Designing a minibinder against SwrAA

The target was the swarming motility protein SwrAA from Metabacillus fastidiosus.

Target sequence: MGFILKKASFLKKQIYRSLLTDLKNNIDVTTMPQIKADRLIDLFCTYLANYTDVKRVNDIDDHRIEGYLKYLTENHKRLGMNLKEIKISMQLLEEALEMKIDQSLVDFSLSNTSLWNKL

Starting binder sequence: SLEEERVVLEFVEELRRILSPGEFAVVERIAEDILRELRAAREAGEASLGLAFFLAKLYQFLTKVAARSGGEKRERIRRVQRKLDAFLEENL

This is the structural model for those sequences.
């Protein structure tokens, strides 16, 4: 994180901080330690700031969330994430964004062919 | 783990008794991939997304077979599918 953020433009750093502030205000998880929830939201904000044109929380839609799911699955080894953590990350986004997310992006049951076909 | 491999082999044997020879040939190929991923996970100390991918492939194939199967065969296949979901939840 620190190395990549040093290479990010000043504008990307401002977007990251704004997104992080807004999304952390919505988190009140009971299923995981707050430190873990903070780290997962930090990763999402870092992704949005570096790989998308998102500038504000209102810009985030199912397309951006789908891109994040693909980013996590394609980079899971480098990120040190297993399937359980990816699943939890996606489910946390419904709370953080205060929106219903397409179940093809958050339901990891084997019966959900829409999710598994995207991966 | 060796116990996880044993459980997978039990799924395969149950499916052998349910499915036609042609259908079972598909199951065998996917099961080989599942077992390979379990052995790799044991050596690495952590399961990869590859295991989940192959479990999903097996599940999806069984859905197709169940959709064209009669009541008892269909219900037996769905029972195996529920066991596959449980296996994923316990091991990933």
């Amino acid at each position: 994180m620190g190395f990549i953020l040093k290479k990010a433009s000043f504008l990307k750093k401002q977007i990251y901080r704004s997104l992080l502030t807004d999304l952390k205000n919505n988190i009140d998880v009971t299923t995981m330690p707050q430190i873990k929830a903070d780290r997962l939201i930090d990763l999402f904000c870092t992704y949005l700031a570096n790989y998308t044109d998102v500038k504000r929380v209102n810009d985030i839609d199912d397309h951006r969330i789908e891109g994040y799911l693909k980013y996590l699955t394609e980079n899971h080894k480098r990120l040190g994430m297993n399937l359980k953590e990816i699943k939890i990350s996606m489910q946390l986004l419904e709370e953080a964004l205060e929106m219903k997310i397409d179940q093809s992006l958050v339901d990891f049951s084997l019966s959900n062919t829409s999710l598994w076909n995207k991966l | 783990s060796l116990e996880e491999e044993r459980v997978v082999l039990e799924f395969v044997e149950e499916l052998r008794r349910i499915l036609s020879p042609g259908e079972f040939a598909v199951v065998e190929r996917i099961a080989e991939d599942i077992l390979r991923e379990l052995r790799a996970a044991r050596e690495a100390g952590e399961a990869s997304l590859g295991l989940a991918f192959f479990l999903a492939k097996l599940y999806q194939f069984l859905t197709k077979v169940a959709a064209r199967s009669g009541g008892e065969k269909r219900e037996r296949i769905r029972r195996v599918q529920r066991k596959l979901d449980a296996f994923l939840e316990e091991n990933l």

All structures and binding outcomes here were computational predictions, and none was measured.

The first mutant, E46K/A52Q/L92A, sharply lowered predicted affinity relative to the starting binder, which remained the template. Binder A52, on helix 3, had rested against target W116, and the terminal L92 against target L83, while loop residue E46 had no lasting partner. The mutant could not be placed reliably. Glutamine may have crowded the tryptophan while alanine removed hydrophobic surface at the terminus.

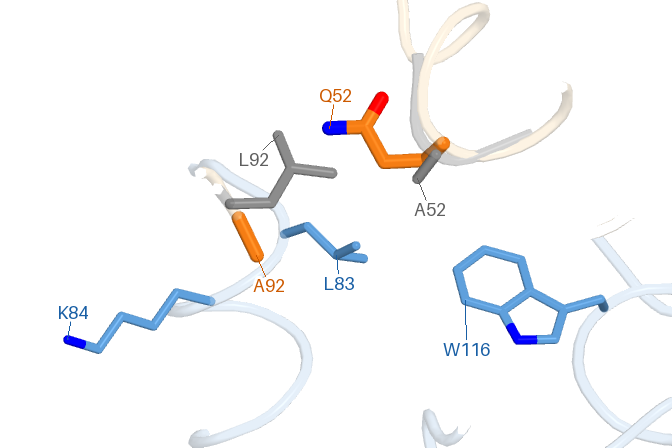
A52Q/L92A beside target L83, K84 and W116, with old side chains in gray, new ones in orange and target residues in blue. Only one of the repeated predictions is pictured each time, with dashes for its possible hydrogen bonds; the text follows the consensus of the predictions, so the two can differ.

With L49Q/L84Y/E89Y, computed binding also went far down. The binder's loop residue L49 had nestled among target T73, H76, L83 and I86. On helix 4, E89 had formed a salt bridge with target K87, and L84 had grazed target L110. No dependable complex emerged, but a polar amide plausibly suited the largely nonpolar site around position 49 poorly.

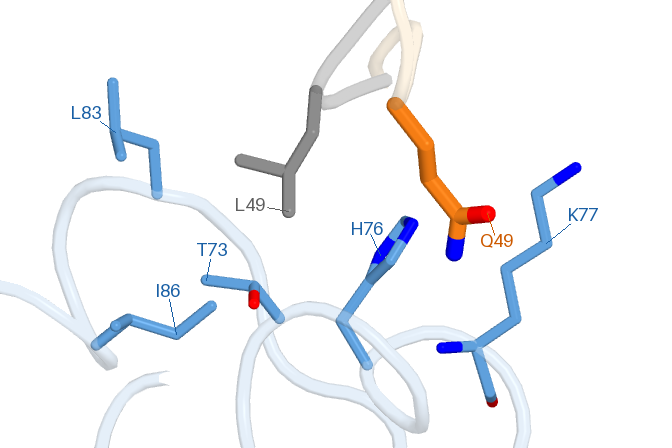
L49Q laid onto the template's pose, among target T73, H76, K77, L83 and I86.

E46L/Y59I caused a large fall in predicted affinity and left the binding geometry uncertain. Binder Y59, on helix 3, had lain against target L110 and S111. Because E46 had no regular contact in this template, the tyrosine was the likelier loss: a short, branched isoleucine cannot reproduce the reach or flat face of an aromatic ring.

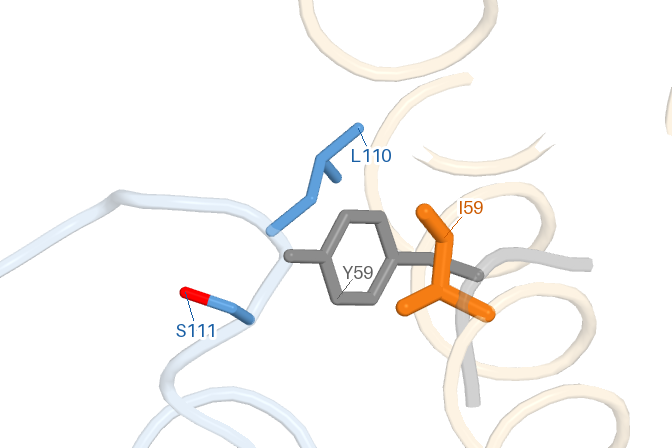
Y59I next to target L110 and S111.

Predicted affinity decreased steeply for A56H/D85W/L92Y. In the binder, A56 had sat against target W116, D85 had hydrogen-bonded to the backbone of target L110, and L92 had met target L83. Each replacement introduced a bulky ring, so crowding and loss of the hydrogen bond were reasonable suspects, although there was no trustworthy pose in which to check them.

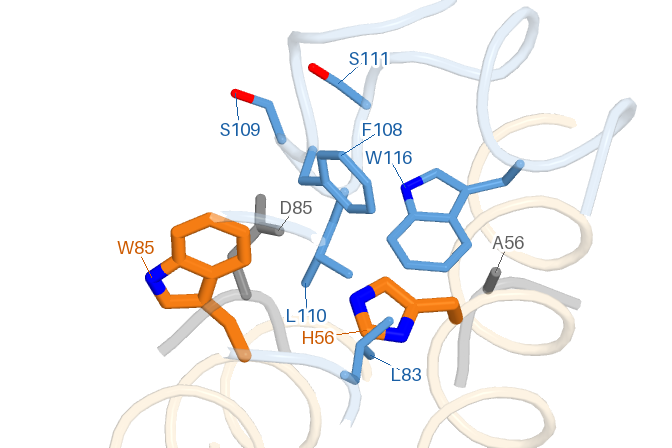
A56H/D85W with target L83, F108, S109, L110, S111 and W116.

For L49R/L55M/A56L, computed binding went down. Binder R49 still reached target H76 and L83 but lost T73 and I86. On helix 3, M55 kept the contact with target L110, and L56 touched that residue as well as target W116. Binder L88 and L92 also gained interactions. These additions apparently did not repay the cost of putting a charge where leucine had fitted.

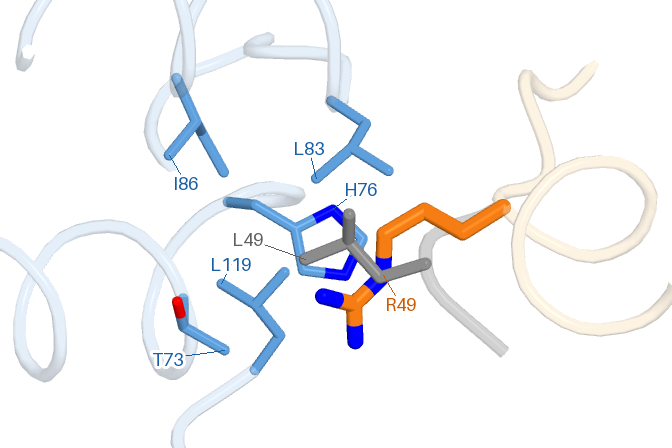
L49R among target T73, H76, L83, I86 and L119.

A47M/F61H/A86E lowered predicted affinity too. None of these binder positions had engaged the target consistently. Afterwards M47, in the loop, only brushed target L83, while H61 on helix 3 and E86 on helix 4 remained without partners. The contacts did not explain the decline.

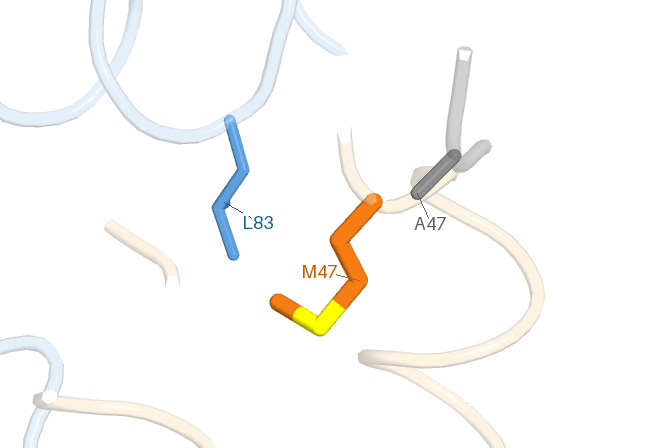
A47M near target L83.

L55A/L92P left computed binding about level, so the starting template was kept. Binder A55 still reached target L110, and P92 lay against target K84 in place of L83. Binder E46 gained a salt bridge to target K77, while D85 stopped leaning on target L110. Either both leucines were dispensable, or the gains and losses cancelled.

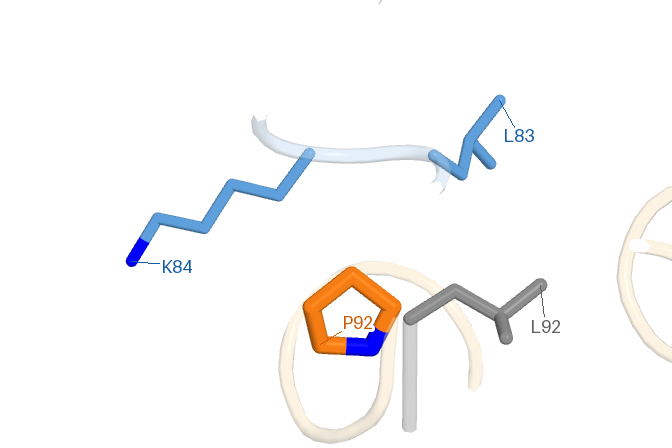
L92P beside target L83 and K84.

Predicted affinity rose with L58A/N91M, which became the template. Binder position 58, on helix 3, had no persistent target contact before or after. On helix 4, M91 lightly touched target L83 and K84 where asparagine had lacked a partner, and neighboring L92 gained contact with target K87. A flexible, nonpolar methionine may have helped seat the end of the helix, though an indirect effect of L58A was also possible.

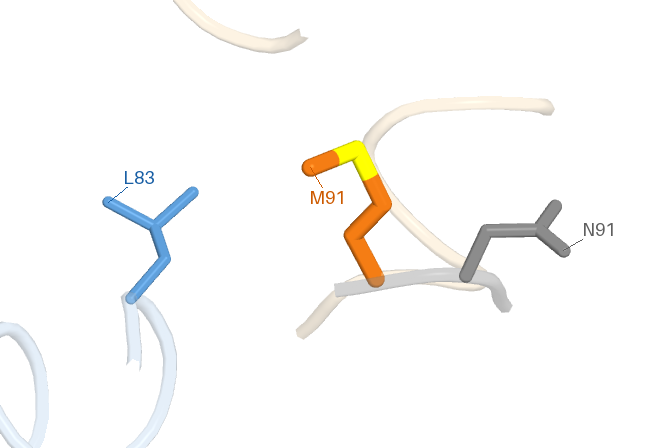
N91M next to target L83.

On that template, A52S/Y59D/Q60I sent computed binding sharply down. Binder S52 only skimmed target W116 and L83, D59 kept target L110 but lost S111, and I60 gave up the hydrogen bond that Q60 made to target N117 in this background. Binder L55 also came away from target L110. Despite new contacts from binder L88 and L92, helix 3 seemed to have loosened, perhaps partly because a carboxylate is a poor neighbor for leucine.

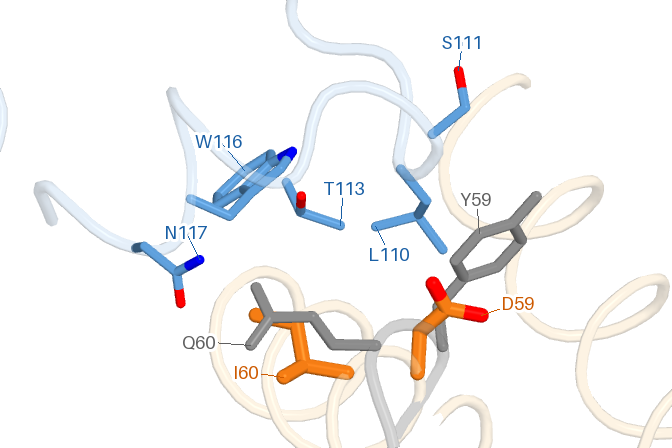
Y59D/Q60I with target L110, S111, T113, W116 and N117.

E46D/L55K produced a large decrease in predicted affinity. Binder E46 had formed a salt bridge with target K77, which the shorter aspartate did not maintain. K55 hydrogen-bonded to the backbone of target L110 and reached target W116, but binder A52, F53 and A56 all lost that tryptophan. The lysine may have made its new contacts at the expense of a broader nonpolar fit.

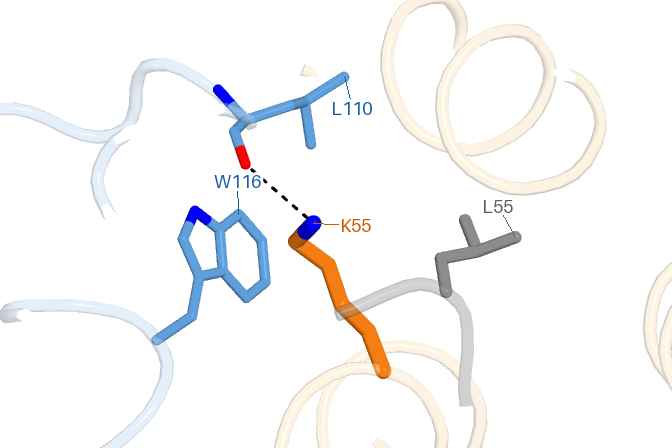
L55K beside target L110 and W116.

Computed binding dropped heavily with F53V/Y59Q/Q60A, which reduced side chains along binder helix 3. F53 had covered target W116 and L119, and valine held neither. Q59 retained target L110 without S111, and A60 could not hydrogen-bond to target N117. Binder L88 picked up target W116, but this was apparently little compensation for the missing aromatic surface and polar contact.

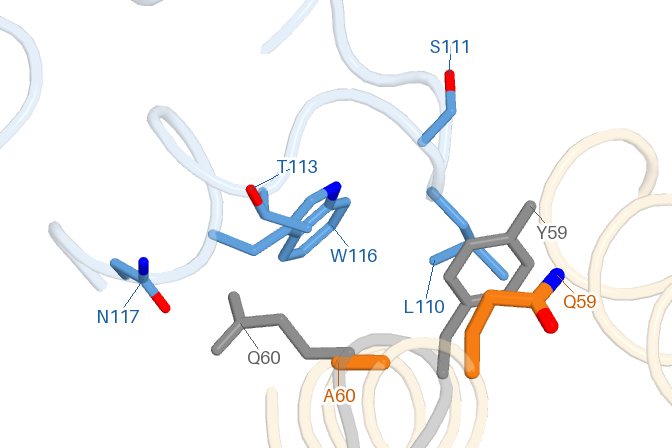
Y59Q/Q60A with target L110, S111, T113, W116 and N117.

V7A/K64E/L84M increased predicted affinity, and all three mutations joined the template. Binder positions 7, on helix 1, and 64, on helix 3, had no stable target partners in either form, and M84 grazed target L110 much as leucine had. The contacts offered no explanation, leaving altered internal packing or overall charge as possibilities.

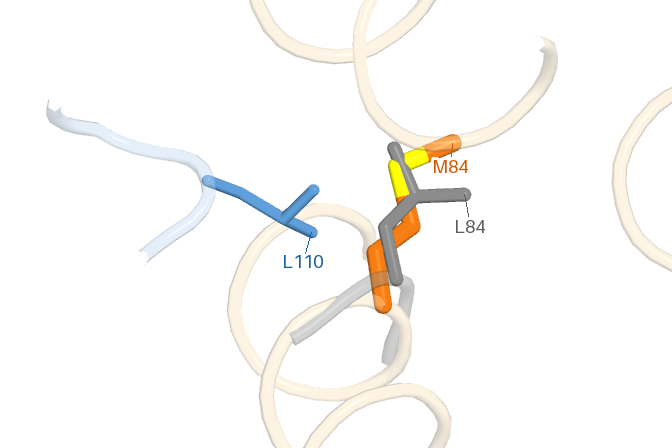
L84M near target L110.

Against this new template, predicted affinity fell for G50D/Q60K/L92V. Binder D50, early in helix 3, found no partner. K60 hydrogen-bonded to target N117, whereas glutamine had rested on target T113 in this background. V92 kept target L83 and K87 and added K84, but binder F53 lost target L119. That loss may have mattered, though the contacts did not single out a cause.

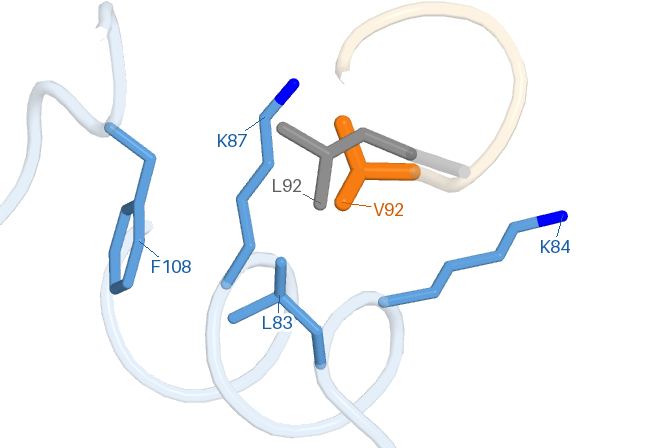
L92V among target L83, K84, K87 and F108.

L49I/A56F drove computed binding far down. Binder I49 held target H76 and L83 but lost T73, suggesting that branching mattered even at equal size. F56 reached target T113 and W116, while binder F53 lost its hold on that tryptophan, as if the new ring had displaced the existing one. New hydrogen bonds from binder Q60 to target T113 and the L110 backbone did not rescue the mutant.

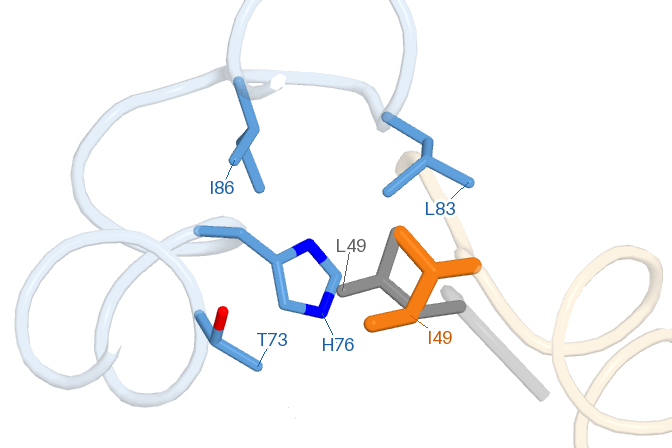
L49I among target T73, H76, L83 and I86.

With A47P/F61H/F87R, computed binding went up, and this mutant became the template. Binder A47 had only brushed target H76 and K77, whereas P47 settled against K77, and binder M91 now sat more fully on target L83. H61 and the helix 4 residue R87 made no sustained contact. Proline may have stiffened the loop carrying binder E46 and L49, but its contribution was not isolated. F61H had also appeared in a losing mutant, so it did not ensure a gain.

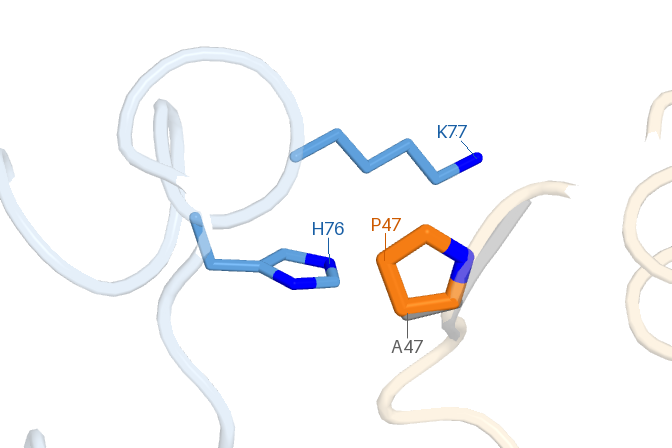
A47P beside target H76 and K77.

Predicted affinity decreased with L49M/L92G. Binder M49 kept target T73 and H76 but exchanged L83 for I86. G92, lacking a side chain, lost target L83 and K87 and merely skimmed K84. Binder M91 also slipped off target L83, so uncovering that leucine was a plausible common cost.

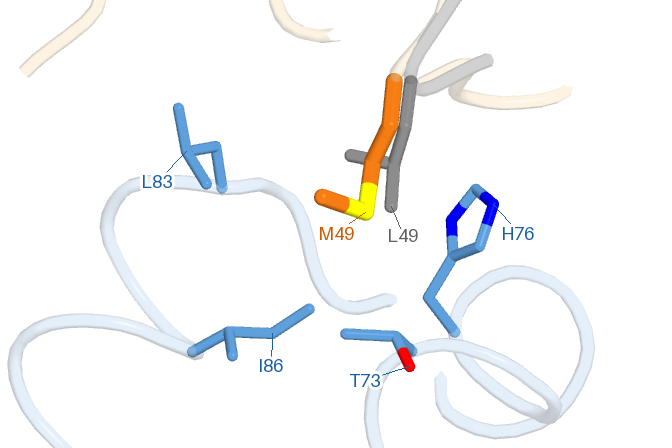
L49M among target T73, H76, L83 and I86.

A52I/Q60L brought computed binding down. Binder I52 retained target W116 and added L83, and L60 lay against target T113 as glutamine had. However, binder M91 again lost target L83. The larger residue at 52 may have shifted the fit, and leucine at 60 removed hydrogen-bonding capacity beside a polar part of the target.

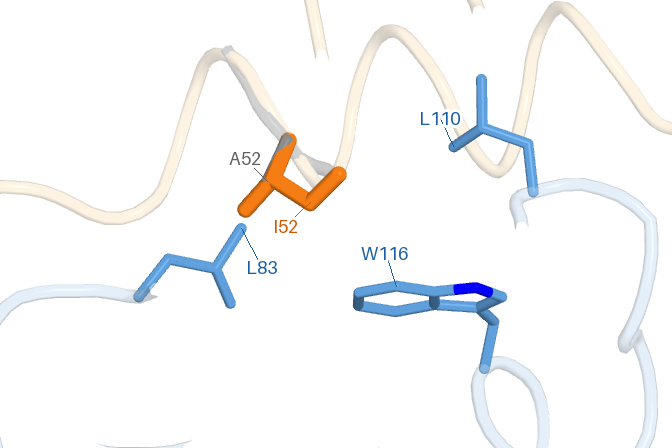
A52I with target L83, L110 and W116.

For P47I/A52R/L55N, predicted affinity fell steeply, and no convincing placement was found. The original binder residues had contacted target K77, W116 and L110, respectively. The mutations removed the loop's proline, put a long charged chain beside the tryptophan and set an amide against the leucine, any of which could have disrupted the interface.

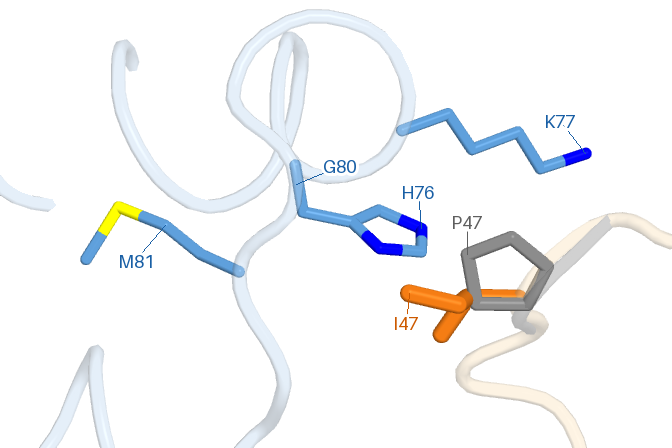
P47I laid onto the template's pose, near target H76, K77, G80 and M81.

L49V/F53H/Q60K greatly reduced computed binding. The shorter binder V49 lost target T73 and L83 and scarcely reached H76. H53 stayed on target L119 and hydrogen-bonded to its backbone but lost W116, while K60 remained against target T113. Binder M91 also left target L83. The new hydrogen bond, and a contact between binder L88 and target W116, seemed poor substitutes for the lost hydrophobic packing.

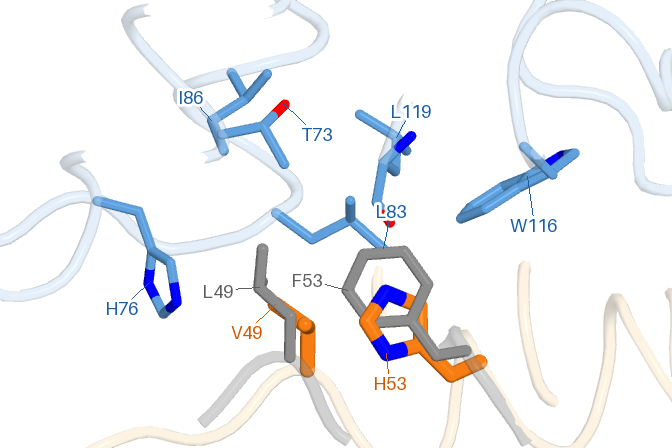
L49V/F53H with target T73, H76, L83, I86, W116 and L119.

The best design was therefore the template carrying V7A/A47P/L58A/F61H/K64E/L84M/F87R/N91M. Its predicted affinity was far above that of the starting binder, and its interface was modelled with confidence.

Final binder sequence: SLEEERAVLEFVEELRRILSPGEFAVVERIAEDILRELRAAREAGEPSLGLAFFLAKAYQHLTEVAARSGGEKRERIRRVQRKMDARLEEML

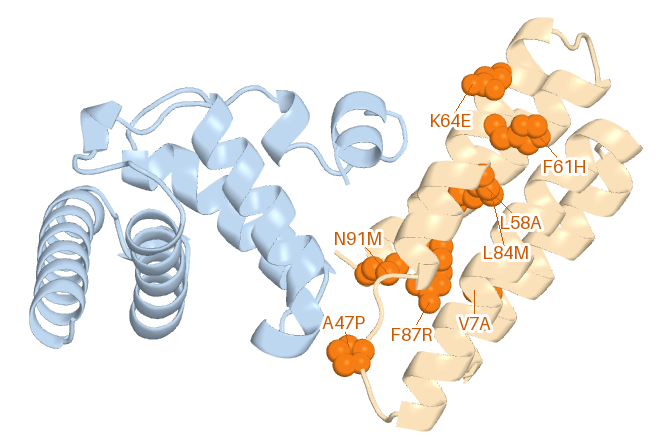
The whole final complex, with the target in pale blue, the binder in pale orange and side chains that differ from the start as orange spheres.

Overall, the predictions favored a binder that covered target L83, L110 and W116 with closely fitting, largely nonpolar side chains. That meant leucine at binder position 49 against target T73, H76 and L83, small alanines at 52 and 56 against target W116, and phenylalanine at 53 spanning target W116 and L119. Tyrosine at 59 covered target L110 and S111, with binder L55 and L88 also meeting that leucine. Around this core, the favored design placed glutamine at 60 by target T113, glutamates at 37 and 46 in salt bridges with target K77, and proline at 47 against the same lysine. Binder M91 and L92 completed the cover over target L83.

The predictions disfavored mutants that reshaped binder L49, enlarged A52 or A56, replaced F53, Y59, Q60 or E46, or put a polar or charged residue at 55, although alanine at 55 and proline at 92 were tolerated together. Because mutations always came in groups, these individual preferences remained inferences. Extra contacts often accompanied lower predicted affinity when established ones were lost, and every predicted gain came from keeping the core residues while changing positions at the rim or away from the interface.